Engineer: The target is a DUF1127 domain-containing protein from Pseudoruegeria: MAYINTAAHNEFAPLRRAAELLEGFKAKRELRRKYLELYNELDALSDRDLNDIGISRYNIADIARKHVYGA

The starting binder is a nanobody: QVQLQESGGGLVQAGGSLRLSCAVSGSGLLVLGMGWYRQAPGKQREFVASINVNGQINYRDSVKGRFTISRDNAKNTVYLQMNSLKPEDTAVYYCNAAVLLSGSGGRIYSYWGQGTQVTVSS

A model of the two together, with the target as the first chain:
């Protein structure tokens, strides 16, 4: 079968950029979803549970962020 | 689903060193804290060391200065570096982890490893 011109994938750079932006958006939305889920589960812990493991309720956001985003 | 695997035990002469490892495996989990306990024959299980998700560390007084606990967050692995070992340190060492499971509704579960034998000869 005839070869598709290898430059053709580059000739559609605007469409490839749009697809790349969409995938980036989806990835960010998935990470935010995971972060919010984890934050809510940590926030649902009682003050006793948090104290027993030695973490402050004020640190929950940081803990969730570091776990989901790695920083 | 959640499993803890200890390693690094063995036979060592007094004054020697050993490094224990404990890895937590499973998906959808956050390890909030990990620790080591030990049990010698005929004695109750006793706390040795712990480290939580914020890096706060506690030691049993008799091991302070000789044992060092550390954690590799990327691997969900805790280590216990045991230096200046004494015959009194002879025991089965157990790893423990406090884990938050995704979808649990904010519940903490405690898991234990199978234990690894540490024997210190005089």
């Amino acid at each position: 079968m005839a070869y598709i011109n290898t430059a053709a994938h580059n000739e559609f750079a605007p469409l490839r950029r749009a697809a790349e932006l969409l995938e980036g958006f989806k990835a960010k939305r998935e990470l935010r979803r995971k972060y919010l889920e984890l934050y809510n589960e940590l926030d649902a812990l009682s003050d006793r549970d948090l104290n027993d493991i030695g973490i402050s309720r004020y640190n929950i956001a940081d803990i969730a962020r570091k776990h989901v985003y790695g920083a | 689903q959640v499993q803890l695997q200890e390693s690094g035990g063995g036979l060592v002469q007094a004054g020697g060193s050993l490094r224990l490892s404990c890895a937590v495996s499973g998906s959808g989990l956050l390890v909030l804290g990990m620790g080591w306990y030990r049990q010698a024959p005929g004695k109750q299980r006793e706390f040795v060391a712990s480290i939580n998700v914020n890096g706060q560390i506690n030691y049993r007084d008799s091991v302070k200065g000789r044992f060092t606990i550390s954690r590799d967050n990327a691997k969900n692995t805790v280590y216990l570096q045991m230096n200046s070992l004494k015959p009194e340190d002879t025991a089965v060492y157990y790893c423990n982890a406090a884990v938050l499971l995704s979808g649990s509704g904010g519940r903490i579960y405690s898991y234990w490893g199978q234990g690894t034998q540490v024997t210190v000869s005089s």

Where do they meet?

Analyst: On a mostly helical patch, where the target's nonpolar L38, L42, L45, I53 and I63 lie alongside acidic E37, E41 and D49. All three binder CDR loops take part. Numbering is sequential along each chain, with no antibody scheme. Every structure and binding effect here, however plausible, is predicted rather than measured.

Engineer: The first trial pairs binder replacements N52→F in CDR2 and G106→W in CDR3. What happens?

Analyst: N52 hydrogen-bonds to the backbone of target I53 and G54, while G106 grazes target E41, A44 and L45. The variant ranks far lower, with no reliable pose. Lost hydrogen bonds or added bulk could each be responsible.

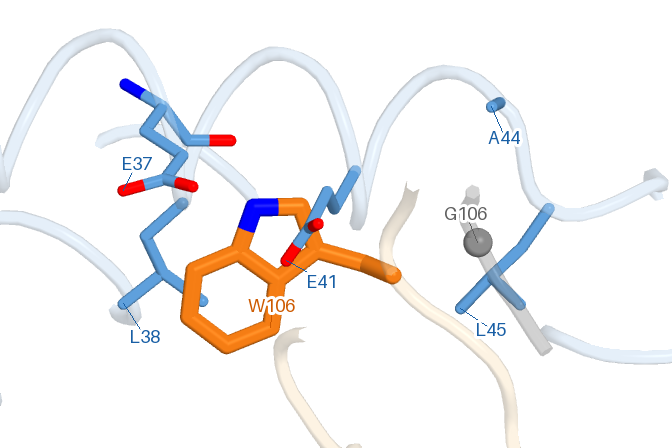
G106→W, overlaid on the earlier pose, with the old residue gray, the new orange, and target E37, L38, E41, A44 and L45 blue. These views use one predicted model apiece and draw its polar contacts as dashes; the text goes by what most predictions agree on, which may be fewer bonds.

Engineer: What about G103→N in CDR3?

Analyst: G103 makes a backbone hydrogen bond to target E41. With asparagine, the design is less likely to bind, by the model, and cannot be placed with confidence. The loop may need glycine's flexibility here.

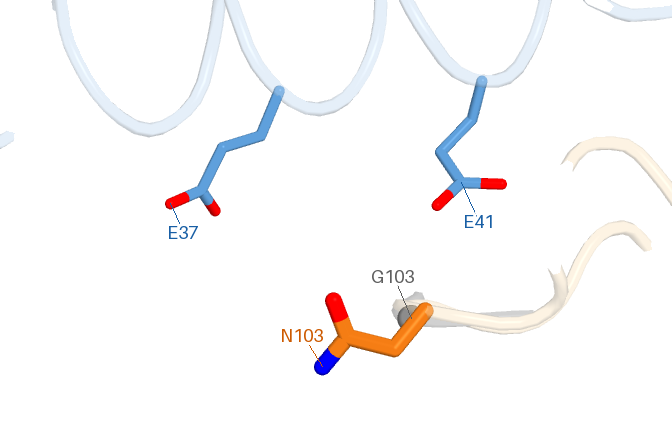
G103→N beside target E37 and E41.

Engineer: And G33→L in CDR1?

Analyst: G33 has no lasting contact with the target. This design ranks far higher and becomes the running best. Leucine rests against target I53, probably filling out the nonpolar cover that binder L32 and I108 already give it.

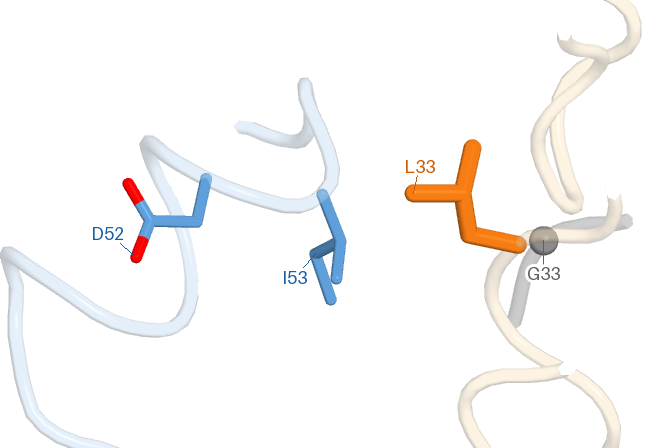
G33→L beside target D52 and I53.

Engineer: With L33 kept, what does S102→R do in CDR3?

Analyst: S102 only brushes target E37 and E41. The ranking hardly moves, so serine stays. Arginine forms salt bridges with both, hydrogen-bonds to the backbone of target K34 and meets target L38. The cost of shedding water and fixing a long side chain may cancel those gains.

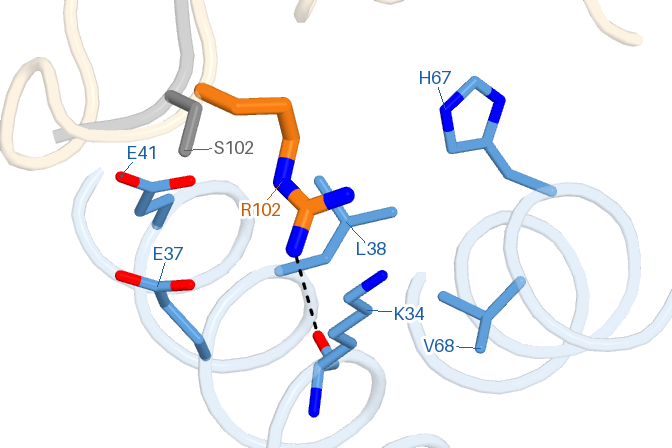
S102→R with target K34, E37, L38, E41, H67 and V68.

Engineer: How does N54→L fare in CDR2?

Analyst: Binder N54 lies against target I63. The replacement makes binding more likely, by the model, and joins L33 in the running best. Leucine keeps that contact and reaches target I55 and N59, so a nonpolar side chain seems to suit this isoleucine-rich spot.

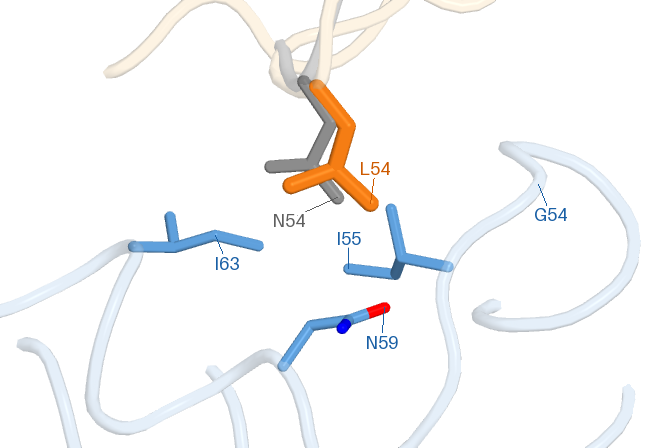
N54→L with target G54, I55, N59 and I63.

Engineer: What about I108→L in CDR3?

Analyst: I108 sits against target L45, D49 and I53. The variant ranks about level and is not kept. Leucine retains only D49, while binder L32 gains target L42, which may compensate.

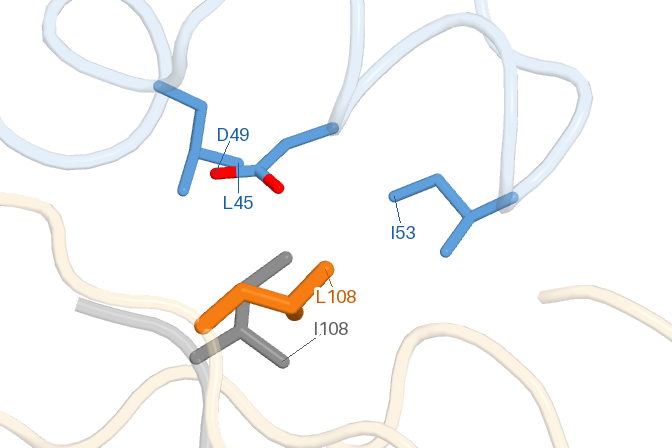
I108→L with target L45, D49 and I53.

Engineer: And the opposite swap in that loop, L100→I?

Analyst: L100 contacts target E41 and L42. By the model, binding is about as likely as before, and leucine stays. Isoleucine keeps both and adds target L45, suggesting that either isomer covers the patch adequately.

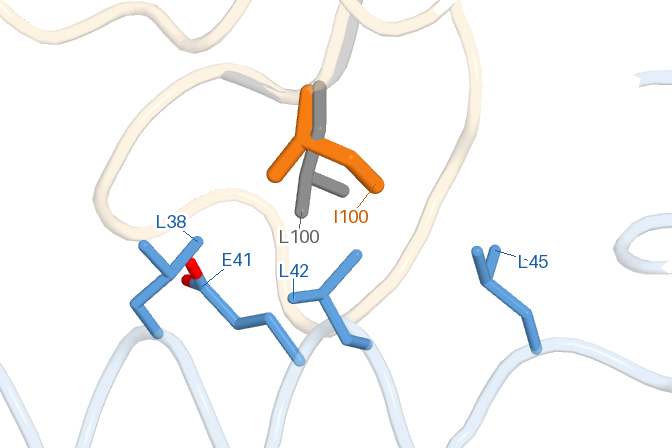
L100→I with target L38, E41, L42 and L45.

Engineer: Suppose G103→N comes with R107→D, also in CDR3?

Analyst: G103 has its backbone bond to target E41, and R107 skims target L45. The pair ranks lower than the running best. N103 preserves the bond, but D107 makes no stable contact, and binder G105 loses a backbone bond to E41 that appeared with L33. Asparagine's earlier result makes it a suspect, though aspartate near an acidic surface could also contribute.

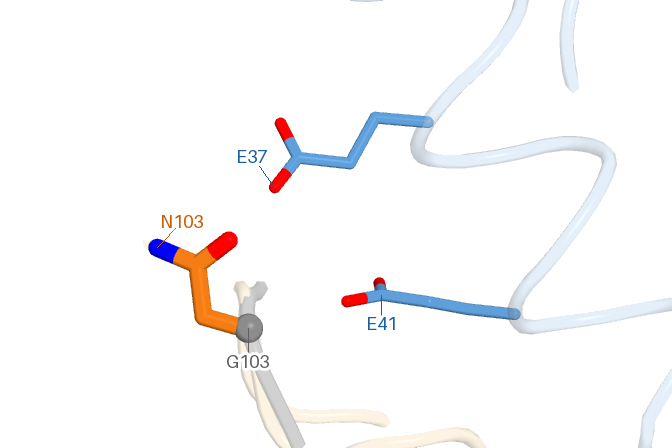
G103→N, from the paired replacement, beside target E37 and E41.

Engineer: What of V53→H in CDR2 with G105→D in CDR3?

Analyst: Binder V53 rests on target I63, and G105 bonds through its backbone to target E41. This variant is far less likely to bind, by the model, and no dependable pose emerges. Histidine may fit the nonpolar contact poorly, or aspartate may repel E41; the trial cannot separate them.

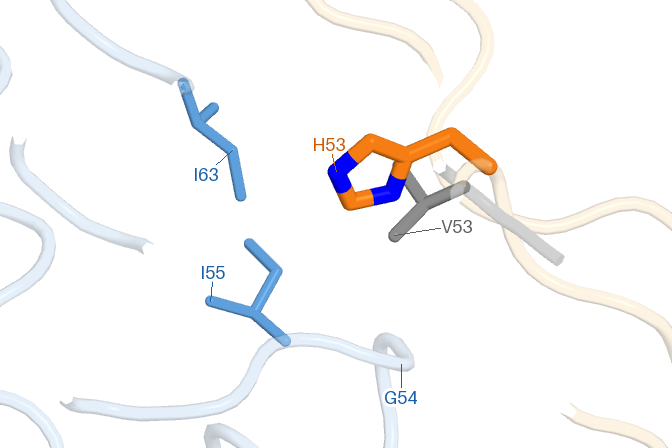
V53→H with target G54, I55 and I63.

Engineer: How about G106→K alone?

Analyst: G106 lies just within reach of target E41, A44 and L45. Lysine ranks lower. It leans on A44, while binder S104 and G105 lose their backbone bonds to E41, hinting that a side chain here distorts the loop.

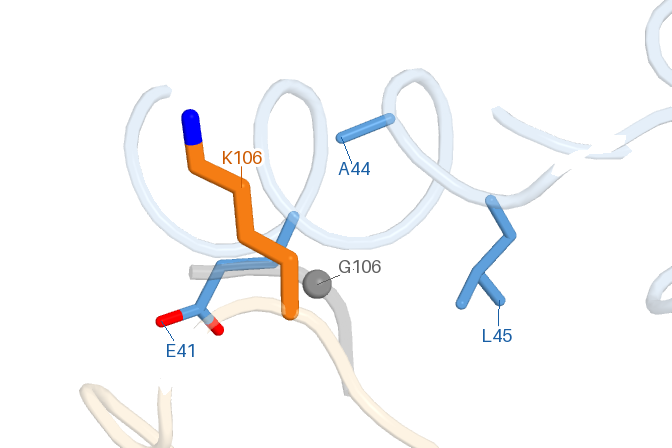
G106→K with target E41, A44 and L45.

Engineer: And G106→R?

Analyst: Starting from the same lightly touching glycine, this also ranks lower than the running best. Arginine meets target E41 and A44, and the same backbone bonds disappear. Positive charge near a glutamate apparently cannot make up for losing glycine's small size or flexibility.

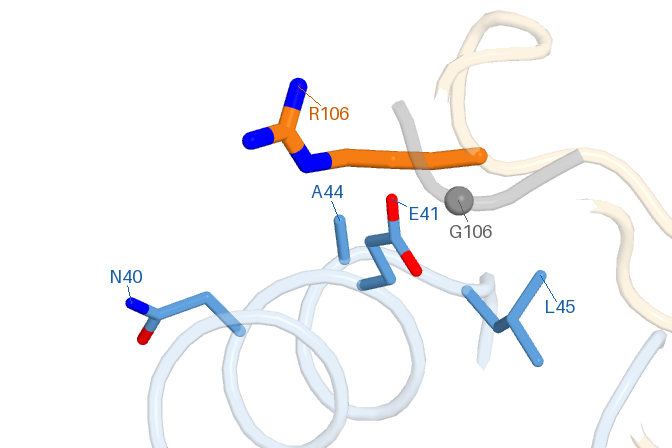
G106→R with target N40, E41, A44 and L45.

Engineer: What happens with L100→Y and G105→K together?

Analyst: L100 covers target E41 and L42, and G105 has its backbone bond to E41. The model makes this pair less likely to bind. Tyrosine keeps leucine's contacts, adding target L38 and a hydrogen bond to E41, but K105 has no settled contact and binder S104 loses its bond. Disturbing the loop may outweigh the additions, though neither replacement is tested alone.

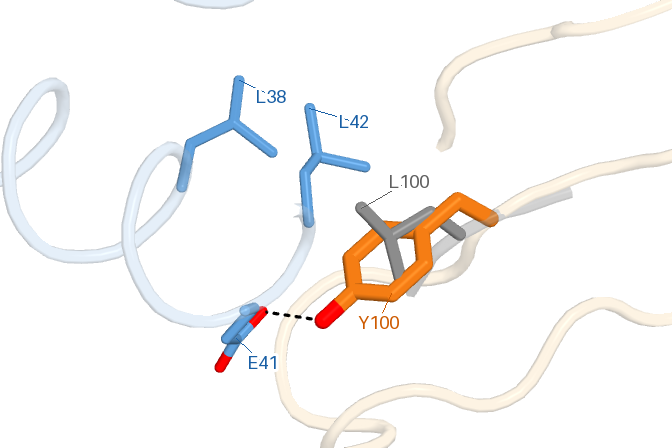
L100→Y with target L38, E41 and L42.

Engineer: What about R107→K?

Analyst: R107 makes only glancing contact with target L45. The rank is essentially unchanged, and arginine stays. Lysine touches L45 just as lightly, as one might expect for a similar residue at the rim.

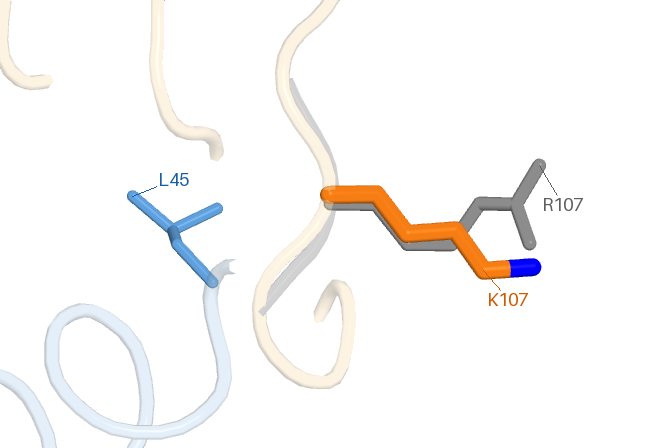
R107→K beside target L45.

Engineer: Back in CDR2, what does N52→S do?

Analyst: N52 bonds to the backbone of target I53 and G54. With serine, the design ranks far lower. It bonds to and lies against G54, which binder Q56 now touches too, but the I53 bond is gone and binder I108 loses target D49. Asparagine's longer amide probably bridges the target loop in a way a hydroxyl cannot.

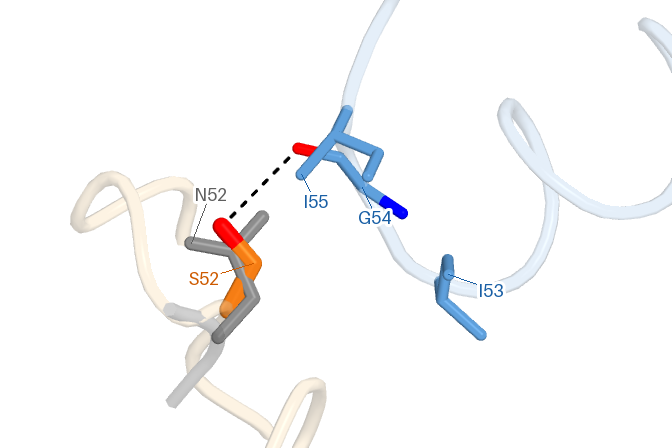
N52→S with target I53, G54 and I55.

Engineer: And S104→H in CDR3?

Analyst: S104 makes a backbone bond to target E41. Binding is about equally likely, by the model, so the running best stands. Histidine keeps that bond, which needs no particular side chain. Binder G105 loses its own, so that one appears dispensable.

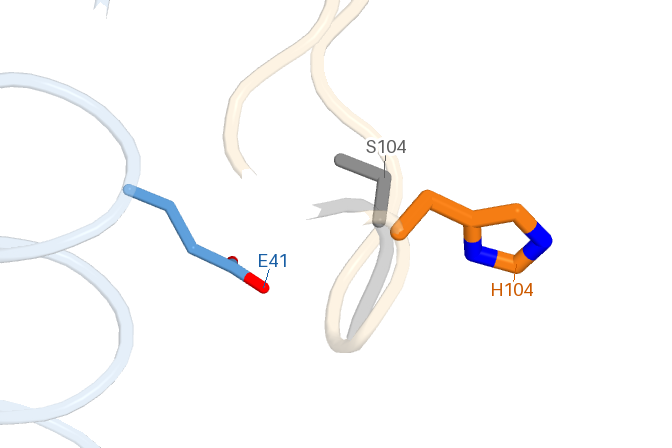
S104→H beside target E41.

Engineer: What about S102→I with S104→R?

Analyst: S102 grazes target E37 and E41, and S104 has its backbone bond to E41. The pair ranks higher and becomes the running best. I102 settles against target E37 and L38, while R104 gives up the bond and only brushes E41. Nonpolar packing may help, as may positive charge near the acids, but neither replacement can be credited alone. It also suggests that lost backbone bonds do not fully explain the earlier CDR3 results.

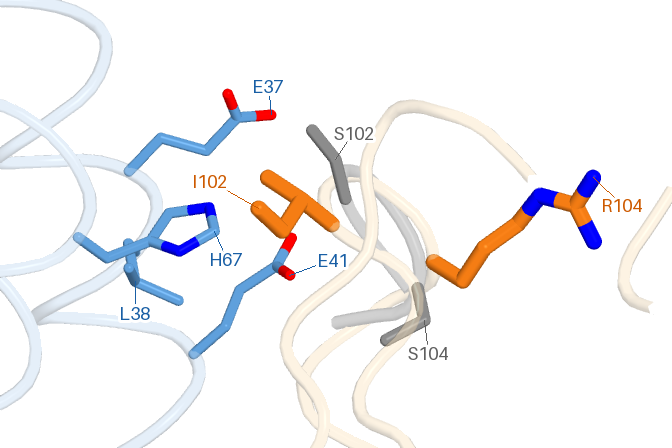
S102→I and S104→R with target E37, L38, E41 and H67.

Engineer: Which design is best overall?

Analyst: The one carrying G33→L, N54→L, S102→I and S104→R. It ranks far higher than the start, and its interface is predicted with confidence: QVQLQESGGGLVQAGGSLRLSCAVSGSGLLVLLMGWYRQAPGKQREFVASINVLGQINYRDSVKGRFTISRDNAKNTVYLQMNSLKPEDTAVYYCNAAVLLIGRGGRIYSYWGQGTQVTVSS

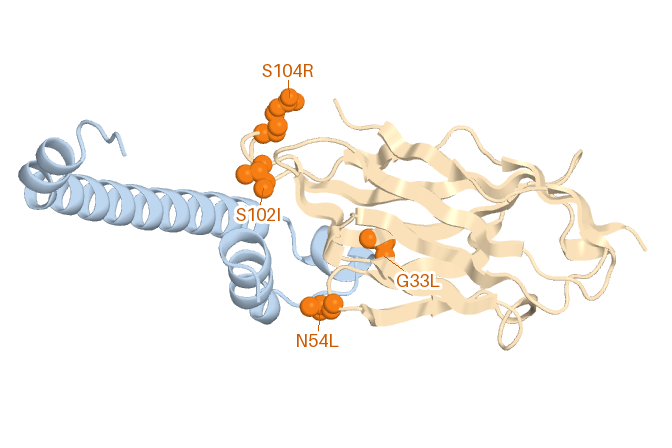
The final complex, with the target pale blue, the binder pale orange and side chains changed from the start as orange spheres.

Engineer: So what does this target want from a binder?

Analyst: The predictions favor aliphatic side chains over its nonpolar patches. Binder L32, L33 and I108 gather on target I53, with L33 bringing the clearest gain. Binder V53 and L54 cover target I63, while binder L30, L100 and I102 line the helix bearing target L38 and L42. Leucine and isoleucine rank alike at binder positions 100 and 108.

Among polar contacts, the predictions favor asparagine at binder 52, bonded to the target's loop backbone, and glycine at binder 103, whose backbone meets target E41. Binder 106 also does best as glycine, while 104 is more tolerant.

Avoid replacing binder N52 or G103, or putting a long side chain at 106. Charged residues at binder 105 deserve caution, though that evidence comes only from paired replacements. Extra contacts, even salt bridges to this acidic surface, do not necessarily improve predicted binding.